# Mutating a minibinder against a Paracoccus HTH domain-containing protein

The binder covers a surface of the Paracoccus HTH domain-containing protein where helices present several arginines, an aspartate and a few nonpolar side chains, beside strands that carry lysines. A 94-residue minibinder meets this largely basic surface with a four-stranded sheet.

Target sequence: MPYEPNGPGWKRGATSADAAAKIAPRAETLRQMALDALRAAGEPMTADEIAARLRMDRLSIRPRISELKSAGRVVDSGQRGKTQAGKNAVRWRIAGAGGANHG

Starting binder: SEEEYWEAEMVIPIPKGKTESDYVDKVIDIVKAVLAENGVEIVGKNIESYEDEDGNLYISVDFEFIRRSIIEAMLEALRKEFGDNVELEMRKFQ

All structures and binding changes here are computed predictions, unconfirmed by measurement. Each candidate mutates the binder and is compared with the baseline, the best design so far.

## Arg67 to Glu and Glu89 to Ser

This form of the binder is predicted to grip the target far less tightly. Binder Glu89, on strand 4, forms a salt bridge with target Arg58, while loop residue Arg67 has no lasting contact. Serine cannot keep that bridge, but the candidate has no reliably modelled position, and either mutation could be responsible. The starting design remains the baseline.

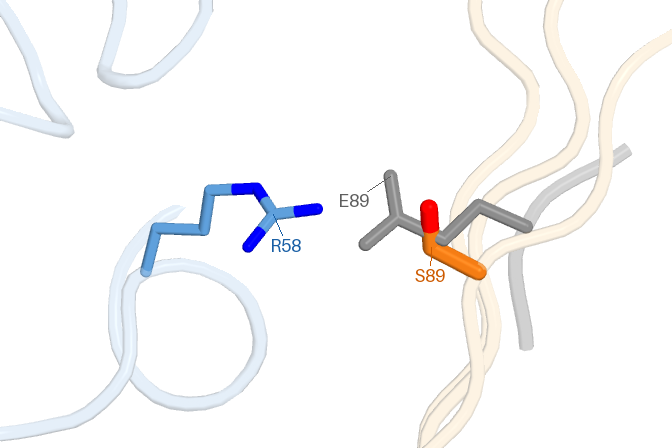
Glu89 to Ser beside target Arg58, with the old side chain in gray, the new one in orange and target residues in blue. Dashes in these pictures mark polar contacts in a single prediction; the description keeps to bonds found in a majority of the models.

## Asn46 to Gln and Arg91 to Glu

In short, the prediction is much worse binding. In the baseline, Asn46 on strand 2 rests against target Arg62 and Ser66, and Arg91 on strand 4 pairs with target Asp57. The mutant cannot be placed with confidence. Glutamine may be too long, and glutamate may repel the aspartate, but the effects are not separated. Neither is kept.

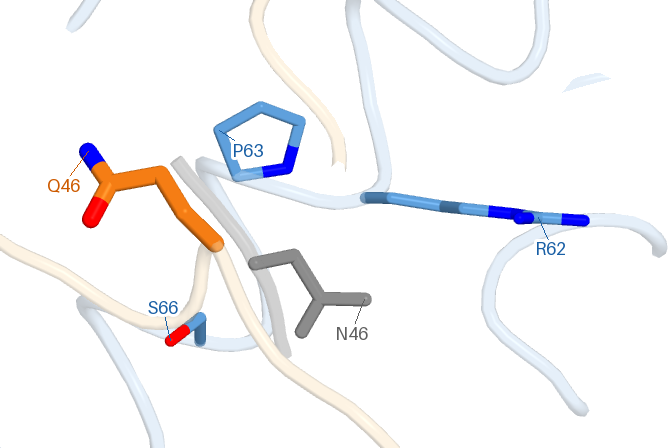
Asn46 to Gln, laid onto the baseline pose, with target Arg62, Pro63 and Ser66.

## Asp62 to Trp and Phe93 to Tyr

For this pair, the predicted outcome is a large loss of affinity. Binder Asp62, on strand 3, touches target Leu59 and forms a salt bridge with target Arg62. Binder Phe93, in a loop, lies against target Arg26. No dependable arrangement emerges for the mutant. The bulky tryptophan may crowd the interface, although tyrosine's added hydroxyl could also matter. The baseline stands.

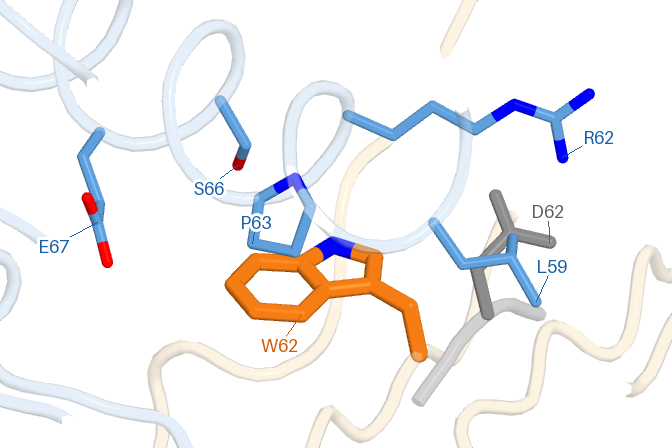
Asp62 to Trp with target Leu59, Arg62, Pro63, Ser66 and Glu67.

## Glu89 to Ser and Phe93 to Ile

With these mutations, the target is expected to find the binder a far looser partner. They remove the charge facing target Arg58 and the aromatic ring against target Arg26, and the binding mode becomes uncertain. A second loss involving Ser89 suggests that the glutamate matters, without isolating it. Both are discarded.

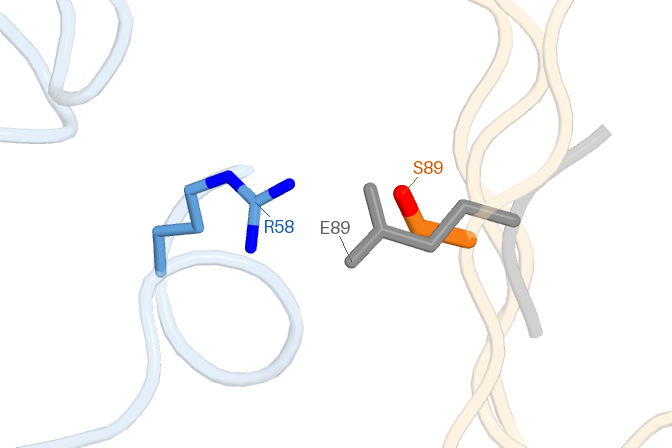
Glu89 to Ser next to target Arg58.

## Val43 to Lys

This candidate is computed to bind about as strongly as the baseline. The loop valine has no steady partner, whereas lysine reaches target Pro5, Pro8 and Gly9. The binder also shifts, so its Glu7 loses a hydrogen bond to target Ser60 and its Phe93 leaves target Arg26. Gains and losses may cancel, and valine stays.

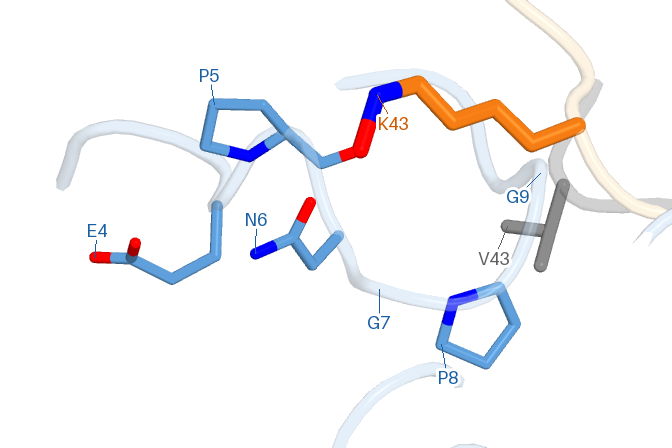
Val43 to Lys, with the old binder laid onto the new pose, beside target Glu4 through Gly9.

## Asn38 to Ser and Tyr50 to Asp

The predicted effect on binding is strongly negative. Binder Asn38, on helix 1, makes no regular contact, but Tyr50 on strand 2 lies across target Thr83, Lys87 and Ala89. A short aspartate probably cannot cover that patch. With no trustworthy pose and a second mutation present, this remains an inference. Neither is carried forward.

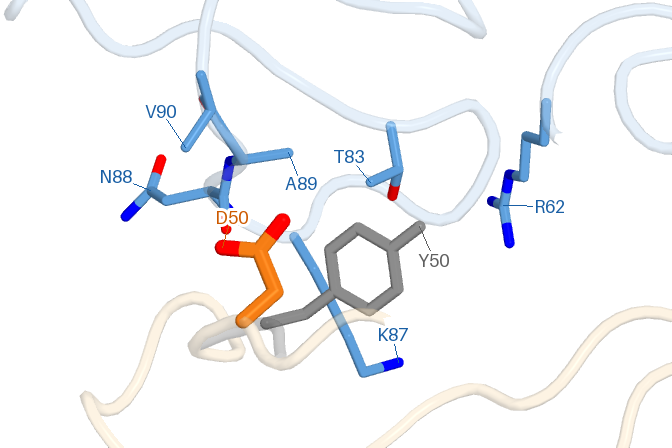
Tyr50 to Asp, laid onto the baseline pose, near target Arg62, Thr83, Lys87 and Ala89.

## Glu64 to Lys

The Lys64 form is predicted to hold the target far less tightly. Binder Glu64, on strand 3, forms salt bridges with target Arg26 and Arg64. Lysine would bring a positive charge to both arginines, and repulsion plausibly explains why no convincing complex is modelled. Glutamate is retained.

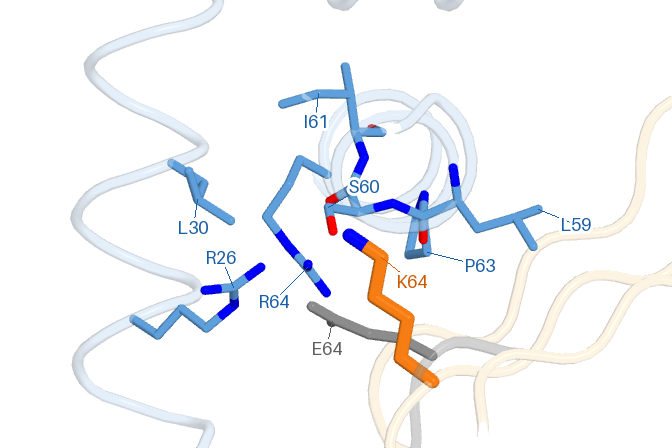
Glu64 to Lys, laid onto the baseline pose, near target Arg26, Ser60 and Arg64.

## Tyr50 to Glu

Here the prediction is better binding. Glutamate gives up tyrosine's contact with target Ala89, but still lies against target Thr83 and Lys87 and adds a salt bridge to target Arg62. It is one methylene longer than the aspartate tried earlier, which may let it combine packing with charge pairing. This candidate becomes the baseline.

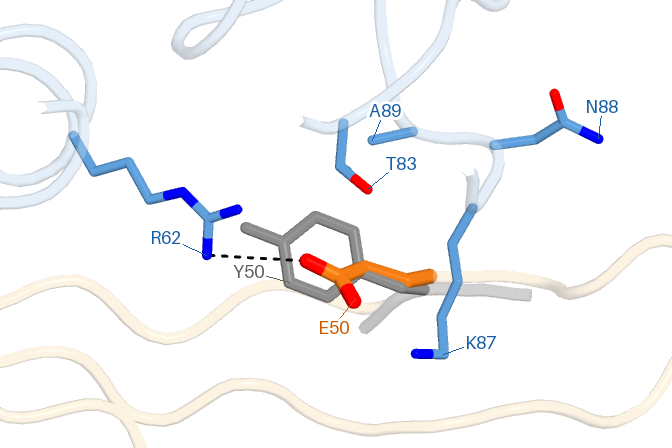
Tyr50 to Glu with target Arg62, Thr83, Lys87, Asn88 and Ala89.

## Glu2 to Asp and Arg67 to Glu

The predicted outcome is a large drop in affinity. Binder Arg67 only grazes target Arg12, and neither mutated loop residue holds a contact. The binder shifts: its Ile42 leaves target Ala20, and its Asn46 trades packing against target Ser66 for a hydrogen bond. These small changes do not clearly explain the loss. The baseline is unchanged.

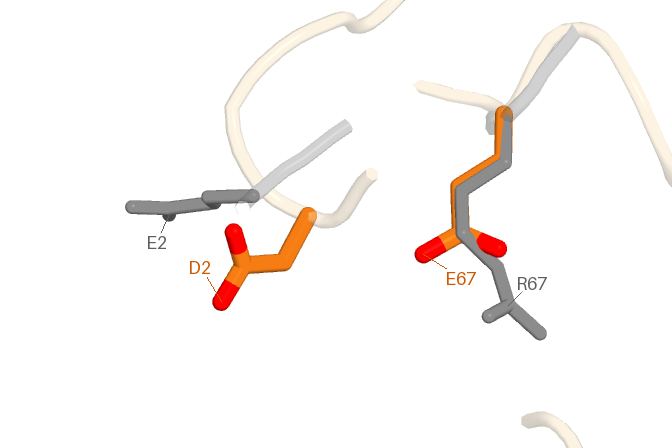
Arg67 to Glu and Glu2 to Asp, with the old binder laid onto the new pose and no target residue close enough to draw.

## Asn46 to Gly and Phe63 to Trp

These mutations are expected to make the binder a much looser partner. Where Asn46 fits against target Arg62 and Ser66, glycine only brushes the serine. On strand 3, Trp63 loses phenylalanine's faint contact with target Leu59. Lost packing and glycine's flexibility within a strand are plausible causes, though tryptophan may contribute. Both are set aside.

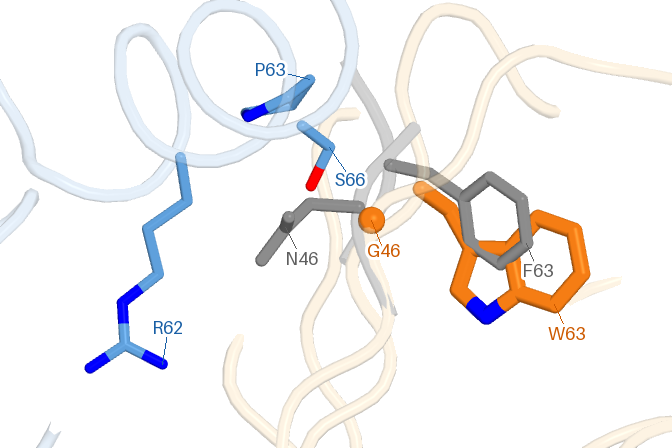
Asn46 to Gly and Phe63 to Trp with target Arg62, Pro63 and Ser66.

## Glu2 to Ala and Glu50 to Tyr

This candidate is computed to bind far more weakly than the baseline. In a shifted pose, the restored tyrosine regains target Ala89 but offers target Arg62 a hydrogen bond in place of a salt bridge. That agrees with the earlier preference for glutamate. Binder position 2 has no steady contact in either form, yet may share in the loss. Glu2 and Glu50 stay.

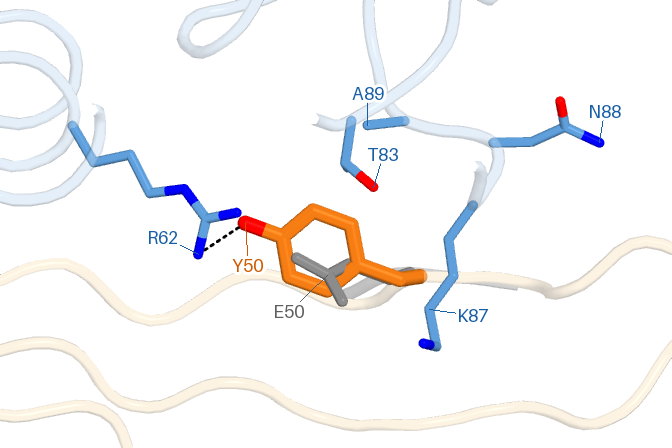
Glu50 to Tyr with target Arg62, Thr83, Lys87, Asn88 and Ala89.

## Asn46 to Asp

The modelled effect on binding is strongly negative. Aspartate rests against target Arg62 and Ser66 just as asparagine does, so the contacts do not explain the result. Perhaps another charge is costly on an already acidic sheet, or the amide's ability to donate hydrogen bonds matters. Asparagine is kept.

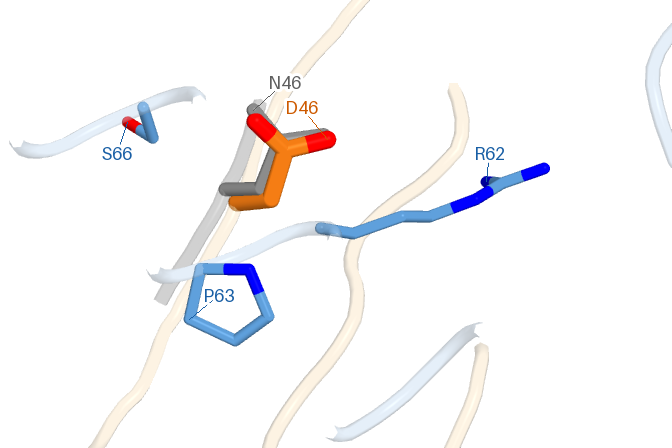
Asn46 to Asp with target Arg62, Pro63 and Ser66.

## Ala8 to His

The His8 form is predicted to grip much less tightly. Binder Ala8, on strand 1, scarcely reaches target Leu59, and the mutant has no reliable placement. The larger ring may disturb the binder's own packing between its contact residues Glu7 and Glu9. Alanine remains.

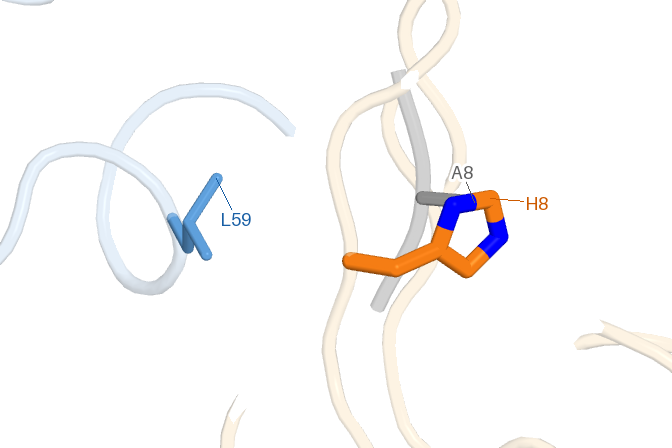
Ala8 to His beside target Leu59.

## Ala36 to Lys

Much worse binding is predicted. Neither side chain at this helix 1 position makes a lasting target contact. The pose shifts and binder Arg91 gains packing against target Asp57, which does not account for a loss. An indirect effect through the binder's fold is possible. The mutation is dropped.

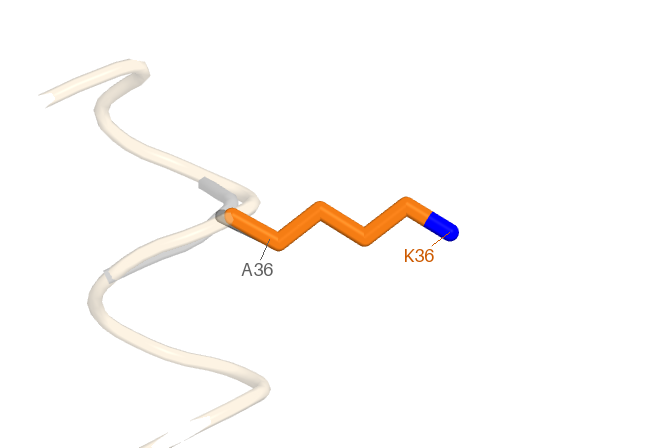
Ala36 to Lys, with the old binder laid onto the new pose and no target residue close enough to draw.

## Glu7 to Leu and Met90 to Arg

For this pair, the predicted outcome is a gain of affinity. Binder Glu7, on strand 1, touches target Leu59 and hydrogen bonds to target Ser60, but lies near the like charge of target Asp57. Leucine fits against Asp57 and Leu59 without that repulsion. As the binder shifts, its Glu64 takes up a hydrogen bond to target Ser60, its Ile42 meets target Ile23, and its Phe65 leaves target Ala19.

Binder position 90, on strand 4, has no steady contact before or after. Leucine therefore offers the more direct explanation, but its contribution is not isolated. Both mutations join Glu50 in the new baseline.

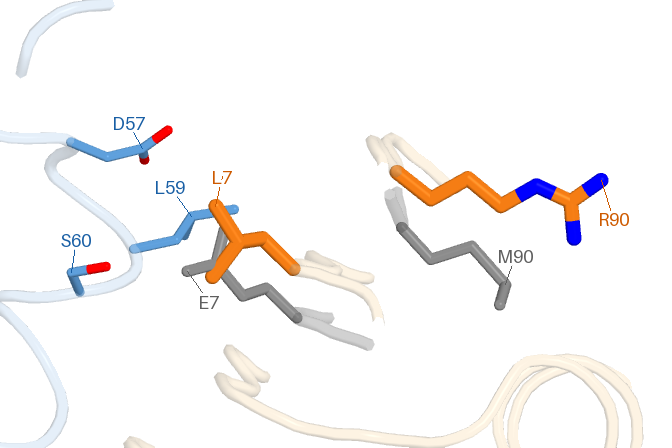
Glu7 to Leu and Met90 to Arg with target Asp57, Leu59 and Ser60.

## Val43 to Leu and Glu53 to Asp

With these loop mutations, the target is expected to find an essentially unchanged partner. Leu43 loses valine's slight contact with target Pro8. Asp53 preserves the salt bridge to target Lys82, and both it and the backbone of binder Glu51 gain hydrogen bonds to target Asn88. These bring no clear advantage, so the baseline stands.

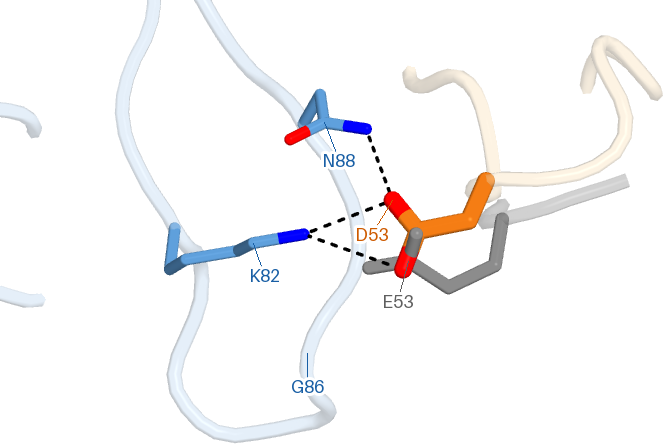
Glu53 to Asp with target Lys82, Gly86 and Asn88.

## Asp62 to Ser

This candidate is computed to bind about as strongly as the baseline. Serine loses the salt bridge to target Arg62 and only skims that residue and target Leu59. In the shifted pose, however, binder Glu48 pairs with the arginine, and binder Asn46 hydrogen bonds to the arginine's backbone and to target Ser66. These neighbors appear to compensate. Aspartate is retained.

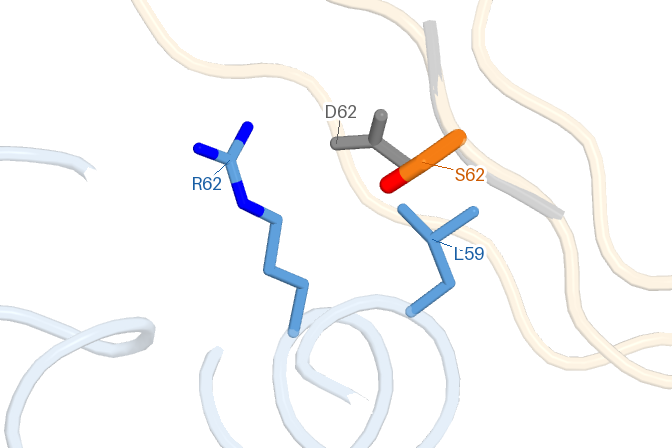
Asp62 to Ser with target Leu59 and Arg62.

## The design with Glu7 to Leu, Tyr50 to Glu and Met90 to Arg

The best design carries these three mutations. It is predicted to bind far better than the starting binder, through a confidently modelled interface.

Final binder: SEEEYWLAEMVIPIPKGKTESDYVDKVIDIVKAVLAENGVEIVGKNIESEEDEDGNLYISVDFEFIRRSIIEAMLEALRKEFGDNVELERRKFQ

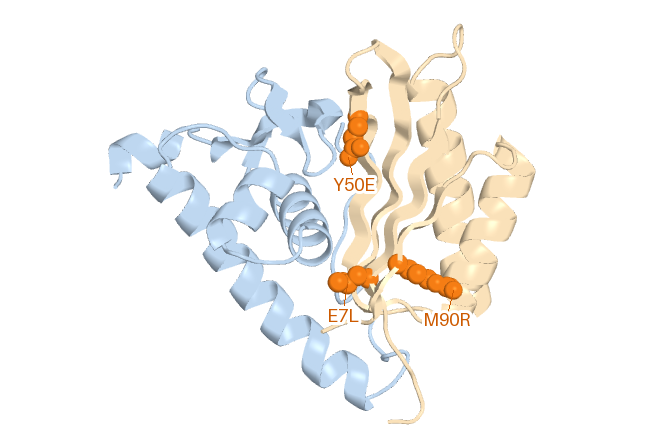
The final complex, with the target in pale blue, the binder in pale orange and side chains that differ from the start as orange spheres.

The predictions favor a sheet that places acidic side chains opposite the target's basic ones. Binder Glu64 pairs with target Arg26 and Arg64, Glu9 with target Arg58 and Arg62, Glu50 with target Arg62, and Glu89 with target Arg58. Single mutations support glutamate most directly at positions 50 and 64. Either acid appears to serve at binder position 53, opposite target Lys82, while binder position 62 accepts aspartate or serine.

Elsewhere, the predictions favor other chemistry. Target Asp57 is best met by binder Leu7 and Arg91, and binder position 46 prefers neutral asparagine despite the nearby arginine. Nonpolar Ile42, Phe65 and Phe93 on the binder cover target Ala20, Ile23 and Arg26, and the backbone of binder Glu51 hydrogen bonds to that of target Asn88.

In the binder, the predictions argue against lysine at 64 or 36, aspartate at 46 and histidine at 8. With less certainty, because the mutations come in pairs, they also disfavor tryptophan at 62, aspartate at 50, glycine or glutamine at 46, serine at 89, and glutamate at 67 or 91.